The target is a restriction endonuclease type IV Mrr domain-containing protein from Bacillus.

Target sequence: MLQDYESYLLAKDEDNVSITLESIDEMDGYQFEEFVAKLFVEMGYKAEVTNSSGDYGIDVIAKRKGLTIGIQAKRYSDKVPNKAVQEVIAGISYYKLDQGLVITNNYFTRQAQNQAKGTNVLLWDRDMLQQKLHEMYRNIEKR

Starting minibinder sequence: MTAEEREEAGKEFVEMAKGSELFLYLHGAHIRLIAKRKLEAGKDRKDAEFLKEIARRILTPGAKKPSEEELEEAYAILDRLREQ

Computed backbone of the complex, before any changes:
Amino acid sequence: MLQDYESYLLAKDEDNVSITLESIDEMDGYQFEEFVAKLFVEMGYKAEVTNSSGDYGIDVIAKRKGLTIGIQAKRYSDKVPNKAVQEVIAGISYYKLDQGLVITNNYFTRQAQNQAKGTNVLLWDRDMLQQKLHEMYRNIEKR
Amino acid sequence: MTAEEREEAGKEFVEMAKGSELFLYLHGAHIRLIAKRKLEAGKDRKDAEFLKEIARRILTPGAKKPSEEELEEAYAILDRLREQ
């Protein structure tokens, strides 16, 4: 009985995150960059979309007490290739940042995952976004 | 959900939107998606056009942000449309 009710609540929570992910899939690239910046602000960072062209592979820069993160935001209908990791490596060197992150509403190729190993570049795929959205909704409900 | 519970949920929603730019932004994306689907189906045109305009104001840098009353109305419309 209690197990069935808890399963119902989890399914309802999952529906909210699912529709939110669908809403994110409809964003254009700029909207996705804004979403990522706001996500990091919610997590306690000072975060902004880069003003210039962003040609050095960094779309959002996030800062918090001694840590700087260069973020590439990829709103893709297909898997993100290893080139994204290469771009972030170059971008964090250019901006002199501590950490790289590629974040996507989709998944990464195996080559991208392999290339990120042993670097200071992290990969956040759709499953990680789902987890962050669950955390956001839980934190807001707690108030 | 009772009418009283629905009204309270709307007020709680507005308070969450005031406290979180992320929450508000994602709400804008959500109501845009719902409005798009309703317009494509040729249903609920008046409500869908209202949601579309509120979403545009949320998602567009520099646009006039929705008032608390507009956010309450958008929430109520979204809740009604999702019951479909």

All structures and binding outcomes here are computed predictions, with no experimental measurements behind them.

## Round 1

Q: Binder G19, in helix 1, makes no consistent contact with the target. Is G19F harmful or helpful?

A: Harmful, the prediction suggests. The new ring only grazes target R143, so it probably gains too little to offset the loss of glycine's backbone freedom. The starting sequence remains the working design.

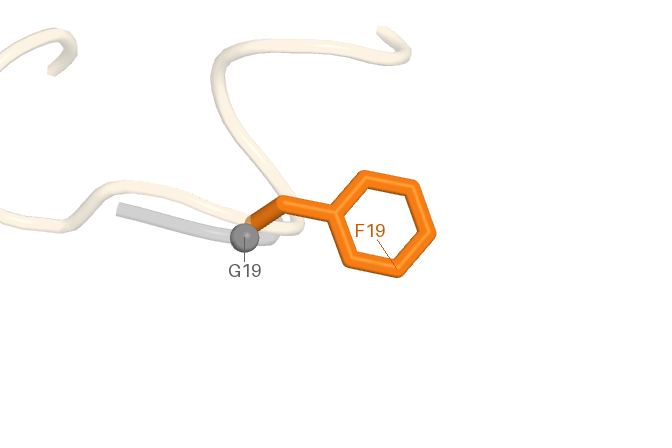
G19F, with the old side chain gray and the new one orange; target residues, blue in the close-ups, are too distant to appear here. Each close-up shows one of several predicted models, with close polar atoms joined by dashes; a bond that most other predictions lack is treated as absent in the text.

## Round 2

Q: Binder H30, in helix 2, rests against target I19. Explain what H30F does to binding.

A: It impairs predicted binding and is dropped. F30 touches target Y8 and I19, but the binder shifts and its F23 leaves target Y137. A purely nonpolar ring may fit this site poorly.

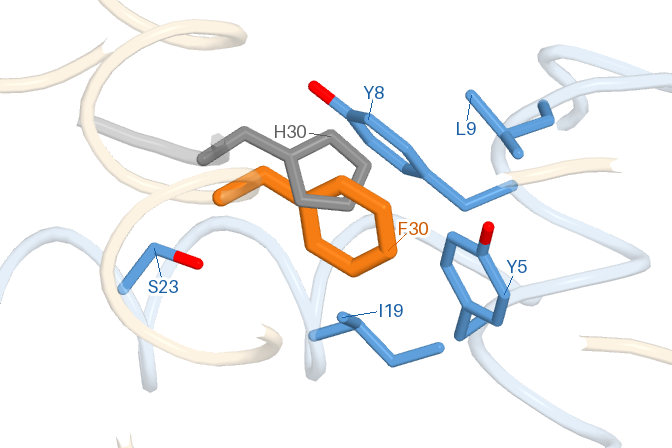
H30F with target Y5, Y8, L9, I19 and S23.

## Round 3

Q: H30K replaces the same binder histidine, next to target I19. Does it reduce how well the binder holds on?

A: No, the predicted hold becomes firmer, and H30K enters the working design. K30 lies against target I19 and T20 and hydrogen-bonds to target N16 and Y137, while binder L33 gains contact with target S23. Lysine likely suits this mixed surface because its carbon chain can pack while its amine reaches polar partners.

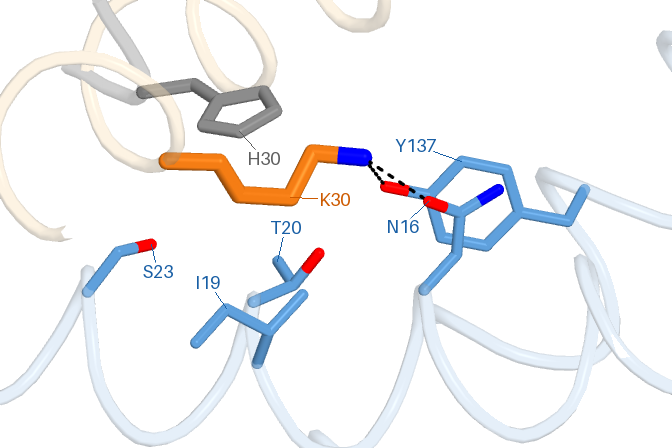
H30K with target N16, I19, T20, S23 and Y137.

## Round 4

Q: In binder helix 2, R32 hydrogen-bonds to target Q31 and R37 forms a salt bridge with target E22. What do R32G and R37V together do to the strength of the complex?

A: They weaken it greatly in the prediction, and neither is kept. The binder cannot be placed reliably, so its new contacts are unknown. Losing both polar links may contribute, as may putting two poor helix formers in the main binding helix.

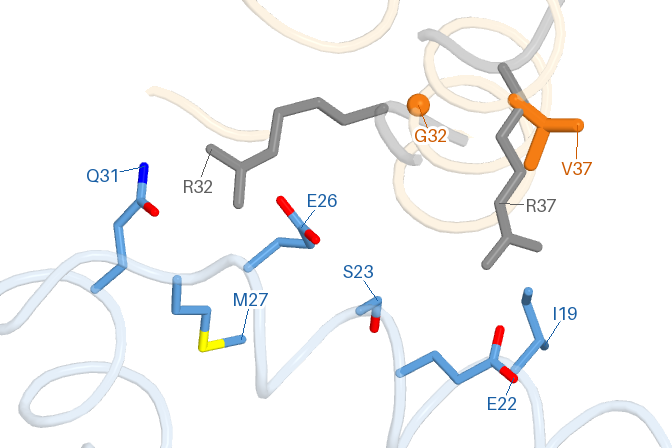
R32G and R37V laid onto the earlier design's pose, with target residues including E22, E26 and Q31.

## Round 5

Q: Binder K36, in helix 2, forms a salt bridge with target E26, while binder D79, in helix 4, has no regular target partner. Could you say whether K36Y with D79W is favourable for binding?

A: No, the pair is predicted to be strongly unfavourable and is discarded. Y36 makes no lasting target contact, and W79 meets target S7. The lost salt bridge is a plausible cause, though the two effects cannot be separated.

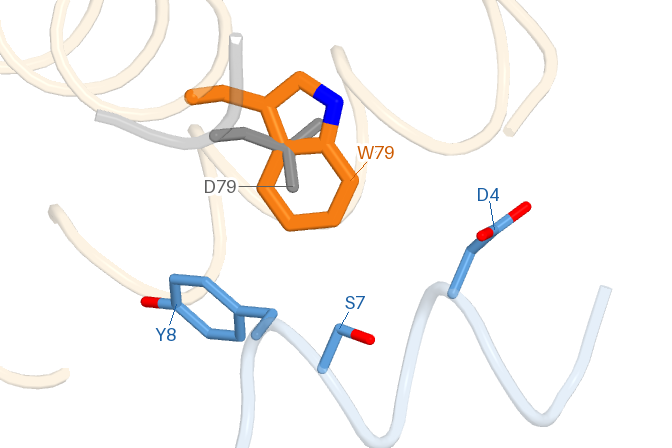
D79W with target D4, S7 and Y8.

## Round 6

Q: Binder M16, in helix 1, touches target I140, and binder F23, in helix 2, touches target Y137 and I140. If the budget covers only variants that improve binding, does M16K with F23L qualify?

A: It qualifies; predicted binding goes up, and both substitutions join H30K in the working design. K16 and L23 touch the same residues as their predecessors, so the contacts do not explain the gain, and neither can be credited alone.

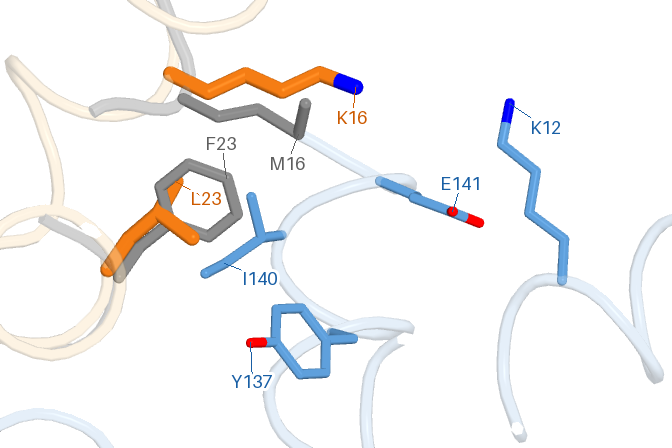
M16K and F23L with target K12, Y137, I140 and E141.

## Round 7

Q: Binder R37 pairs its positive charge with target E22. Is R37K harmful or helpful?

A: Neither, apparently: predicted binding is about the same, so R37 stays. Lysine preserves the salt bridge, which probably explains the tolerance. Contact with target I19 passes from binder L33 to binder I34.

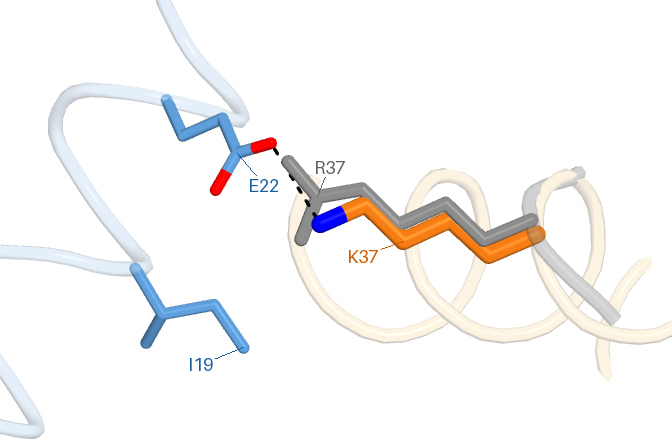
R37K with target I19 and E22.

## Round 8

Q: In the working design, binder K30 lies along target I19 and T20 and hydrogen-bonds to target Y137. Explain what K30G does to binding.

A: It severely impairs modelled binding, and lysine is retained. G30 only brushes target Y5 and S23. The binder moves, its H27 meeting target L9 and its L33 leaving target I19. Removing the side chain seems to remove an anchor, and glycine may also loosen the helix.

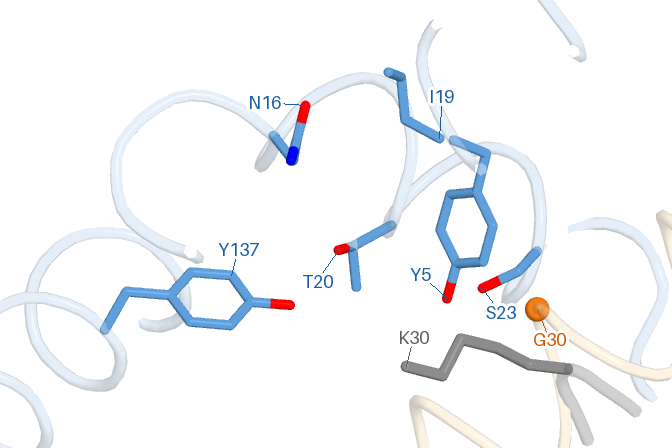
K30G with target Y5, N16, I19, T20, S23 and Y137.

## Round 9

Q: Binder K30 contacts target I19, T20 and Y137, and binder P61, in a loop, sits against target Y30. Does K30M with P61K reduce the binder's hold?

A: Yes, the predicted hold is much reduced, and the pair is set aside. M30 keeps only target I19. K61 still touches target Y30, adding a hydrogen bond to it and a salt bridge with target E34. These gains may be outweighed by the loss of the amine at position 30 or of proline's rigidity.

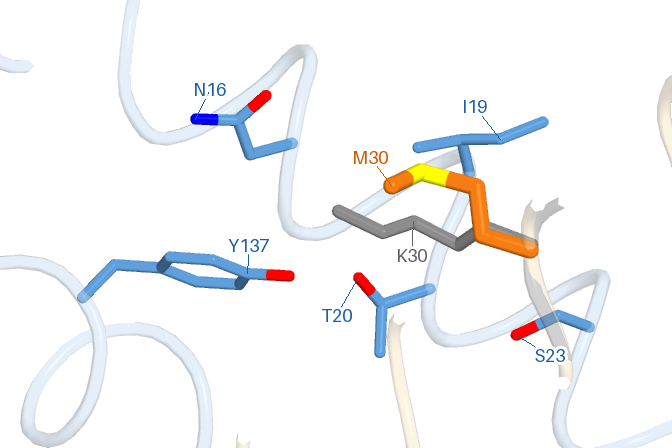
K30M with target N16, I19, T20, S23 and Y137.

## Round 10

Q: Binder Y25, in helix 2, nestles among target M27, Q31, E34, F35 and K38, while binder K30 engages target I19, T20 and Y137. What do Y25F and K30I do to the strength of the complex?

A: They are predicted to weaken it and are not adopted. F25 keeps the same neighbours, and I30 touches target I19 and T20 but cannot hydrogen-bond to Y137. Binder E21 loses its salt bridge with target K38, and binder P61 leaves target Y30. The missing polar links may explain the decline.

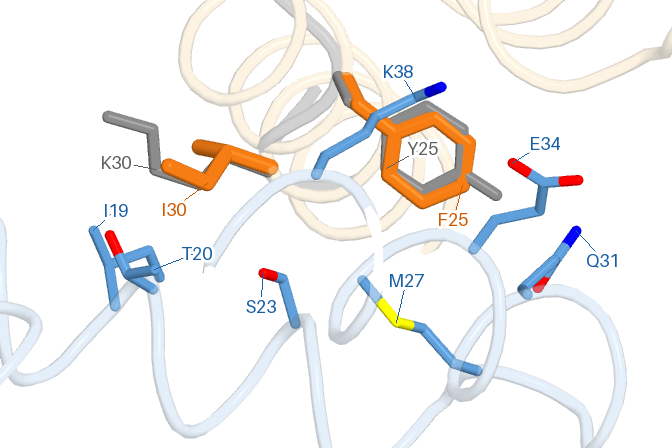
Y25F and K30I with target residues including I19, T20, M27, Q31, E34 and K38.

## Round 11

Q: Binder K16 leans on target I140, and binder P61 on target Y30. Could you say whether K16I with P61I is a favourable change?

A: No, it is computed to be highly unfavourable, so the working design stands. I16 hardly reaches target I140, and I61 trades target Y30 for E34. Hydrogen bonds appear from binder Y25 to the backbone of target Q31 and from binder D79 to target Y8, but apparently cannot make up for the disturbed packing.

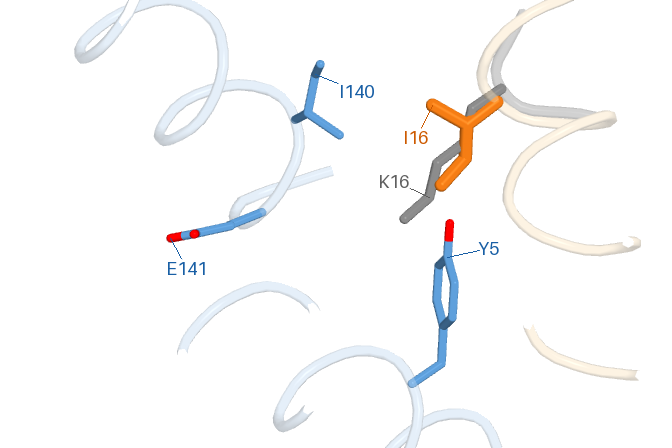
K16I with target Y5, I140 and E141.

## Round 12

Q: Binder S20, in a loop, hydrogen-bonds to target E42, and binder K30 meets target I19, T20 and Y137. On a budget reserved for improved binding, does S20L with K30H qualify?

A: It doesn't; predicted binding falls sharply. The binder repositions, with L20 against target L2 and E6 and H30 keeping only target I19. Binder K18 and L23 find new partners, but binder K16, E21 and Y25 lose target I140, K38 and Q31, respectively. The two lost hydrogen bonds may normally help keep the binder aligned.

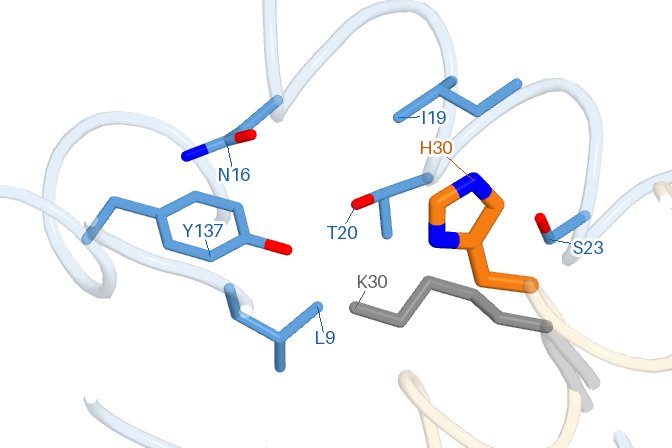
K30H with target L9, N16, I19, T20, S23 and Y137.

## Round 13

Q: Binder K30 spans target I19 and T20 and bonds to target Y137. Is K30W alone harmful or helpful?

A: Very harmful, according to the prediction, and it is not kept. W30 retains only target I19. The bulky, rigid ring probably cannot follow lysine's path to the tyrosine hydroxyl.

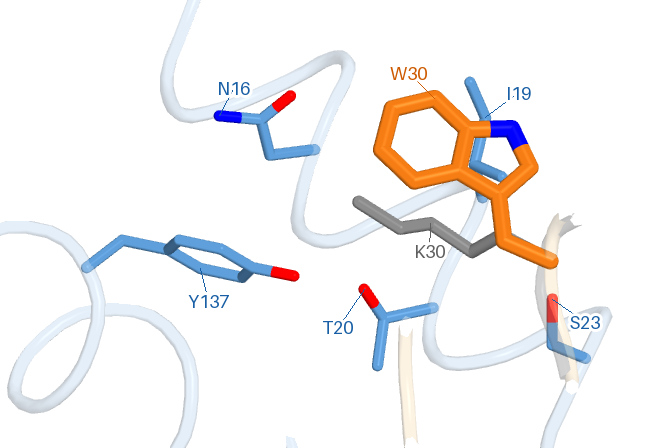
K30W with target N16, I19, T20, S23 and Y137.

## Round 14

Q: Binder R37 forms its salt bridge with target E22. Explain what R37F does to binding.

A: It leaves predicted binding essentially unchanged, and arginine stays. F37 gives up the bridge and settles against target Y5, E6 and L9. Binder L33 swaps target I19 for L9, binder I34 reaches target L10, and binder Y25 hydrogen-bonds to the backbone of target Q31. The new contacts may roughly repay those lost.

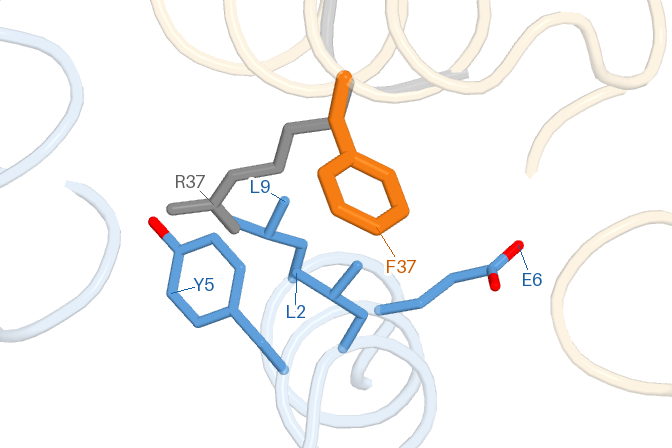
R37F, with the old binder laid onto the new pose, beside target L2, Y5, E6 and L9.

## Round 15

Q: Binder K16 touches target I140, and binder K30 contacts target I19, T20 and Y137. Does K16H with K30L reduce how well the binder holds on?

A: Yes, the modelled hold is far weaker, and both are dropped. H16 has no stable target contact, and L30 keeps only target I19. The binder shifts, its Y25 bonding to the backbone of target Q31 and its Y75 meeting target Y5. Leucine's lack of a polar tip may matter, as may the contact lost at position 16.

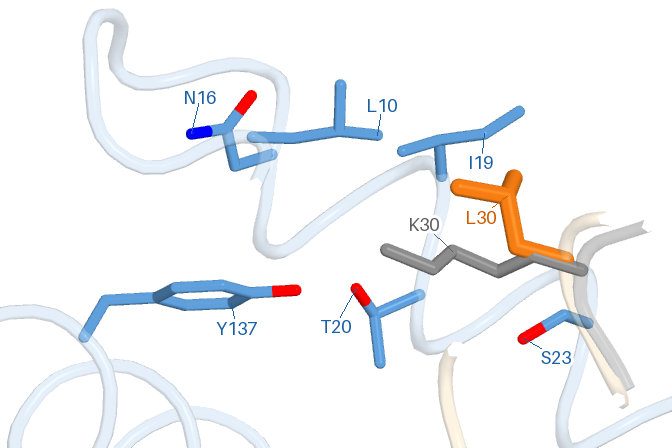
K30L with target L10, N16, I19, T20, S23 and Y137.

## Round 16

Q: Binder K36 pairs with target E26, and binder R82, in helix 4, skims target D15, N16 and I19. What do K36Y and R82N do to the strength of the complex?

A: They greatly weaken it in the prediction, and neither is carried forward. Neither new residue keeps a consistent target contact. Both pairs containing K36Y fare badly, which suggests that its lost salt bridge matters, although K36Y is never tested alone.

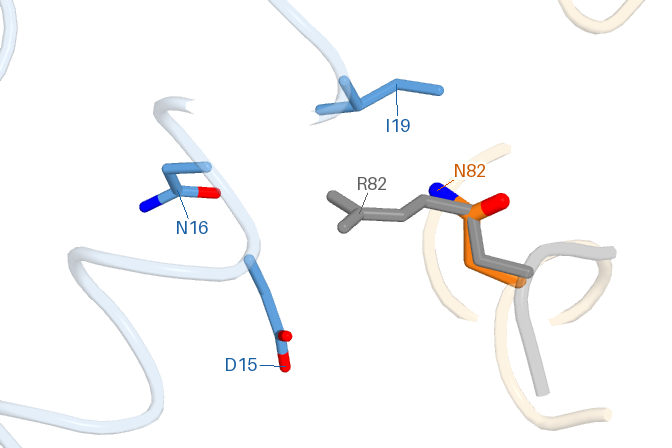
R82N with target D15, N16 and I19.

## The final design

The best design of the series comes from round 6. It carries M16K, F23L and H30K and is predicted to bind far better than the start, with a confidently modelled interface.

Final sequence: MTAEEREEAGKEFVEKAKGSELLLYLHGAKIRLIAKRKLEAGKDRKDAEFLKEIARRILTPGAKKPSEEELEEAYAILDRLREQ

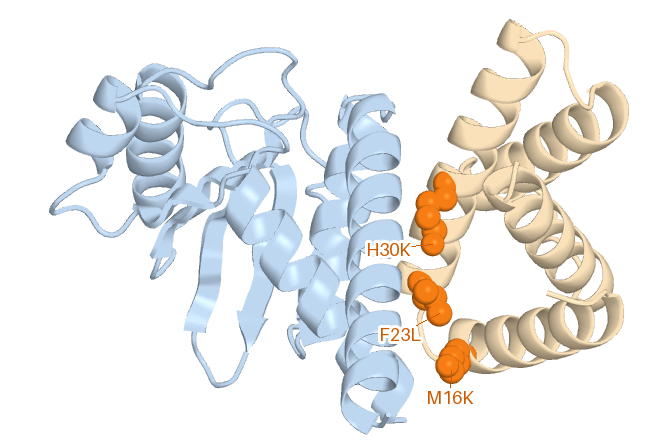
The whole final complex, with the target pale blue, the binder pale orange and the side chains that differ from the start as orange spheres.

## What this target wants from a binder

The predictions favour an interface carried by binder helix 2, with a nonpolar centre and polar links around it. Binder L22, Y25 and L26 cover the patch around target F35, and binder K16 and L23, favoured as a pair, meet target I140. L22 and L26 are never varied, so their importance is inferred from contacts alone.

The clearest preference is for lysine at binder position 30, where a long, flexible chain lies on target I19 and T20 and hydrogen-bonds to Y137. Histidine, phenylalanine, tryptophan and glycine all do worse. So do methionine, isoleucine and leucine, though each comes with a second substitution.

Around the edge, the predictions favour keeping binder S20, R32, K36 and P61, which meet target E42, Q31, E26 and Y30, respectively; this evidence also comes from paired substitutions. Binder position 37 is more tolerant, accepting lysine or phenylalanine with little predicted change.

Avoid rings or glycine at binder position 30 and phenylalanine in place of binder G19, whose backbone hydrogen-bonds to target R143 in the final model. Be wary, too, of trading established contacts for new ones elsewhere, which at best leaves predicted binding level in this series.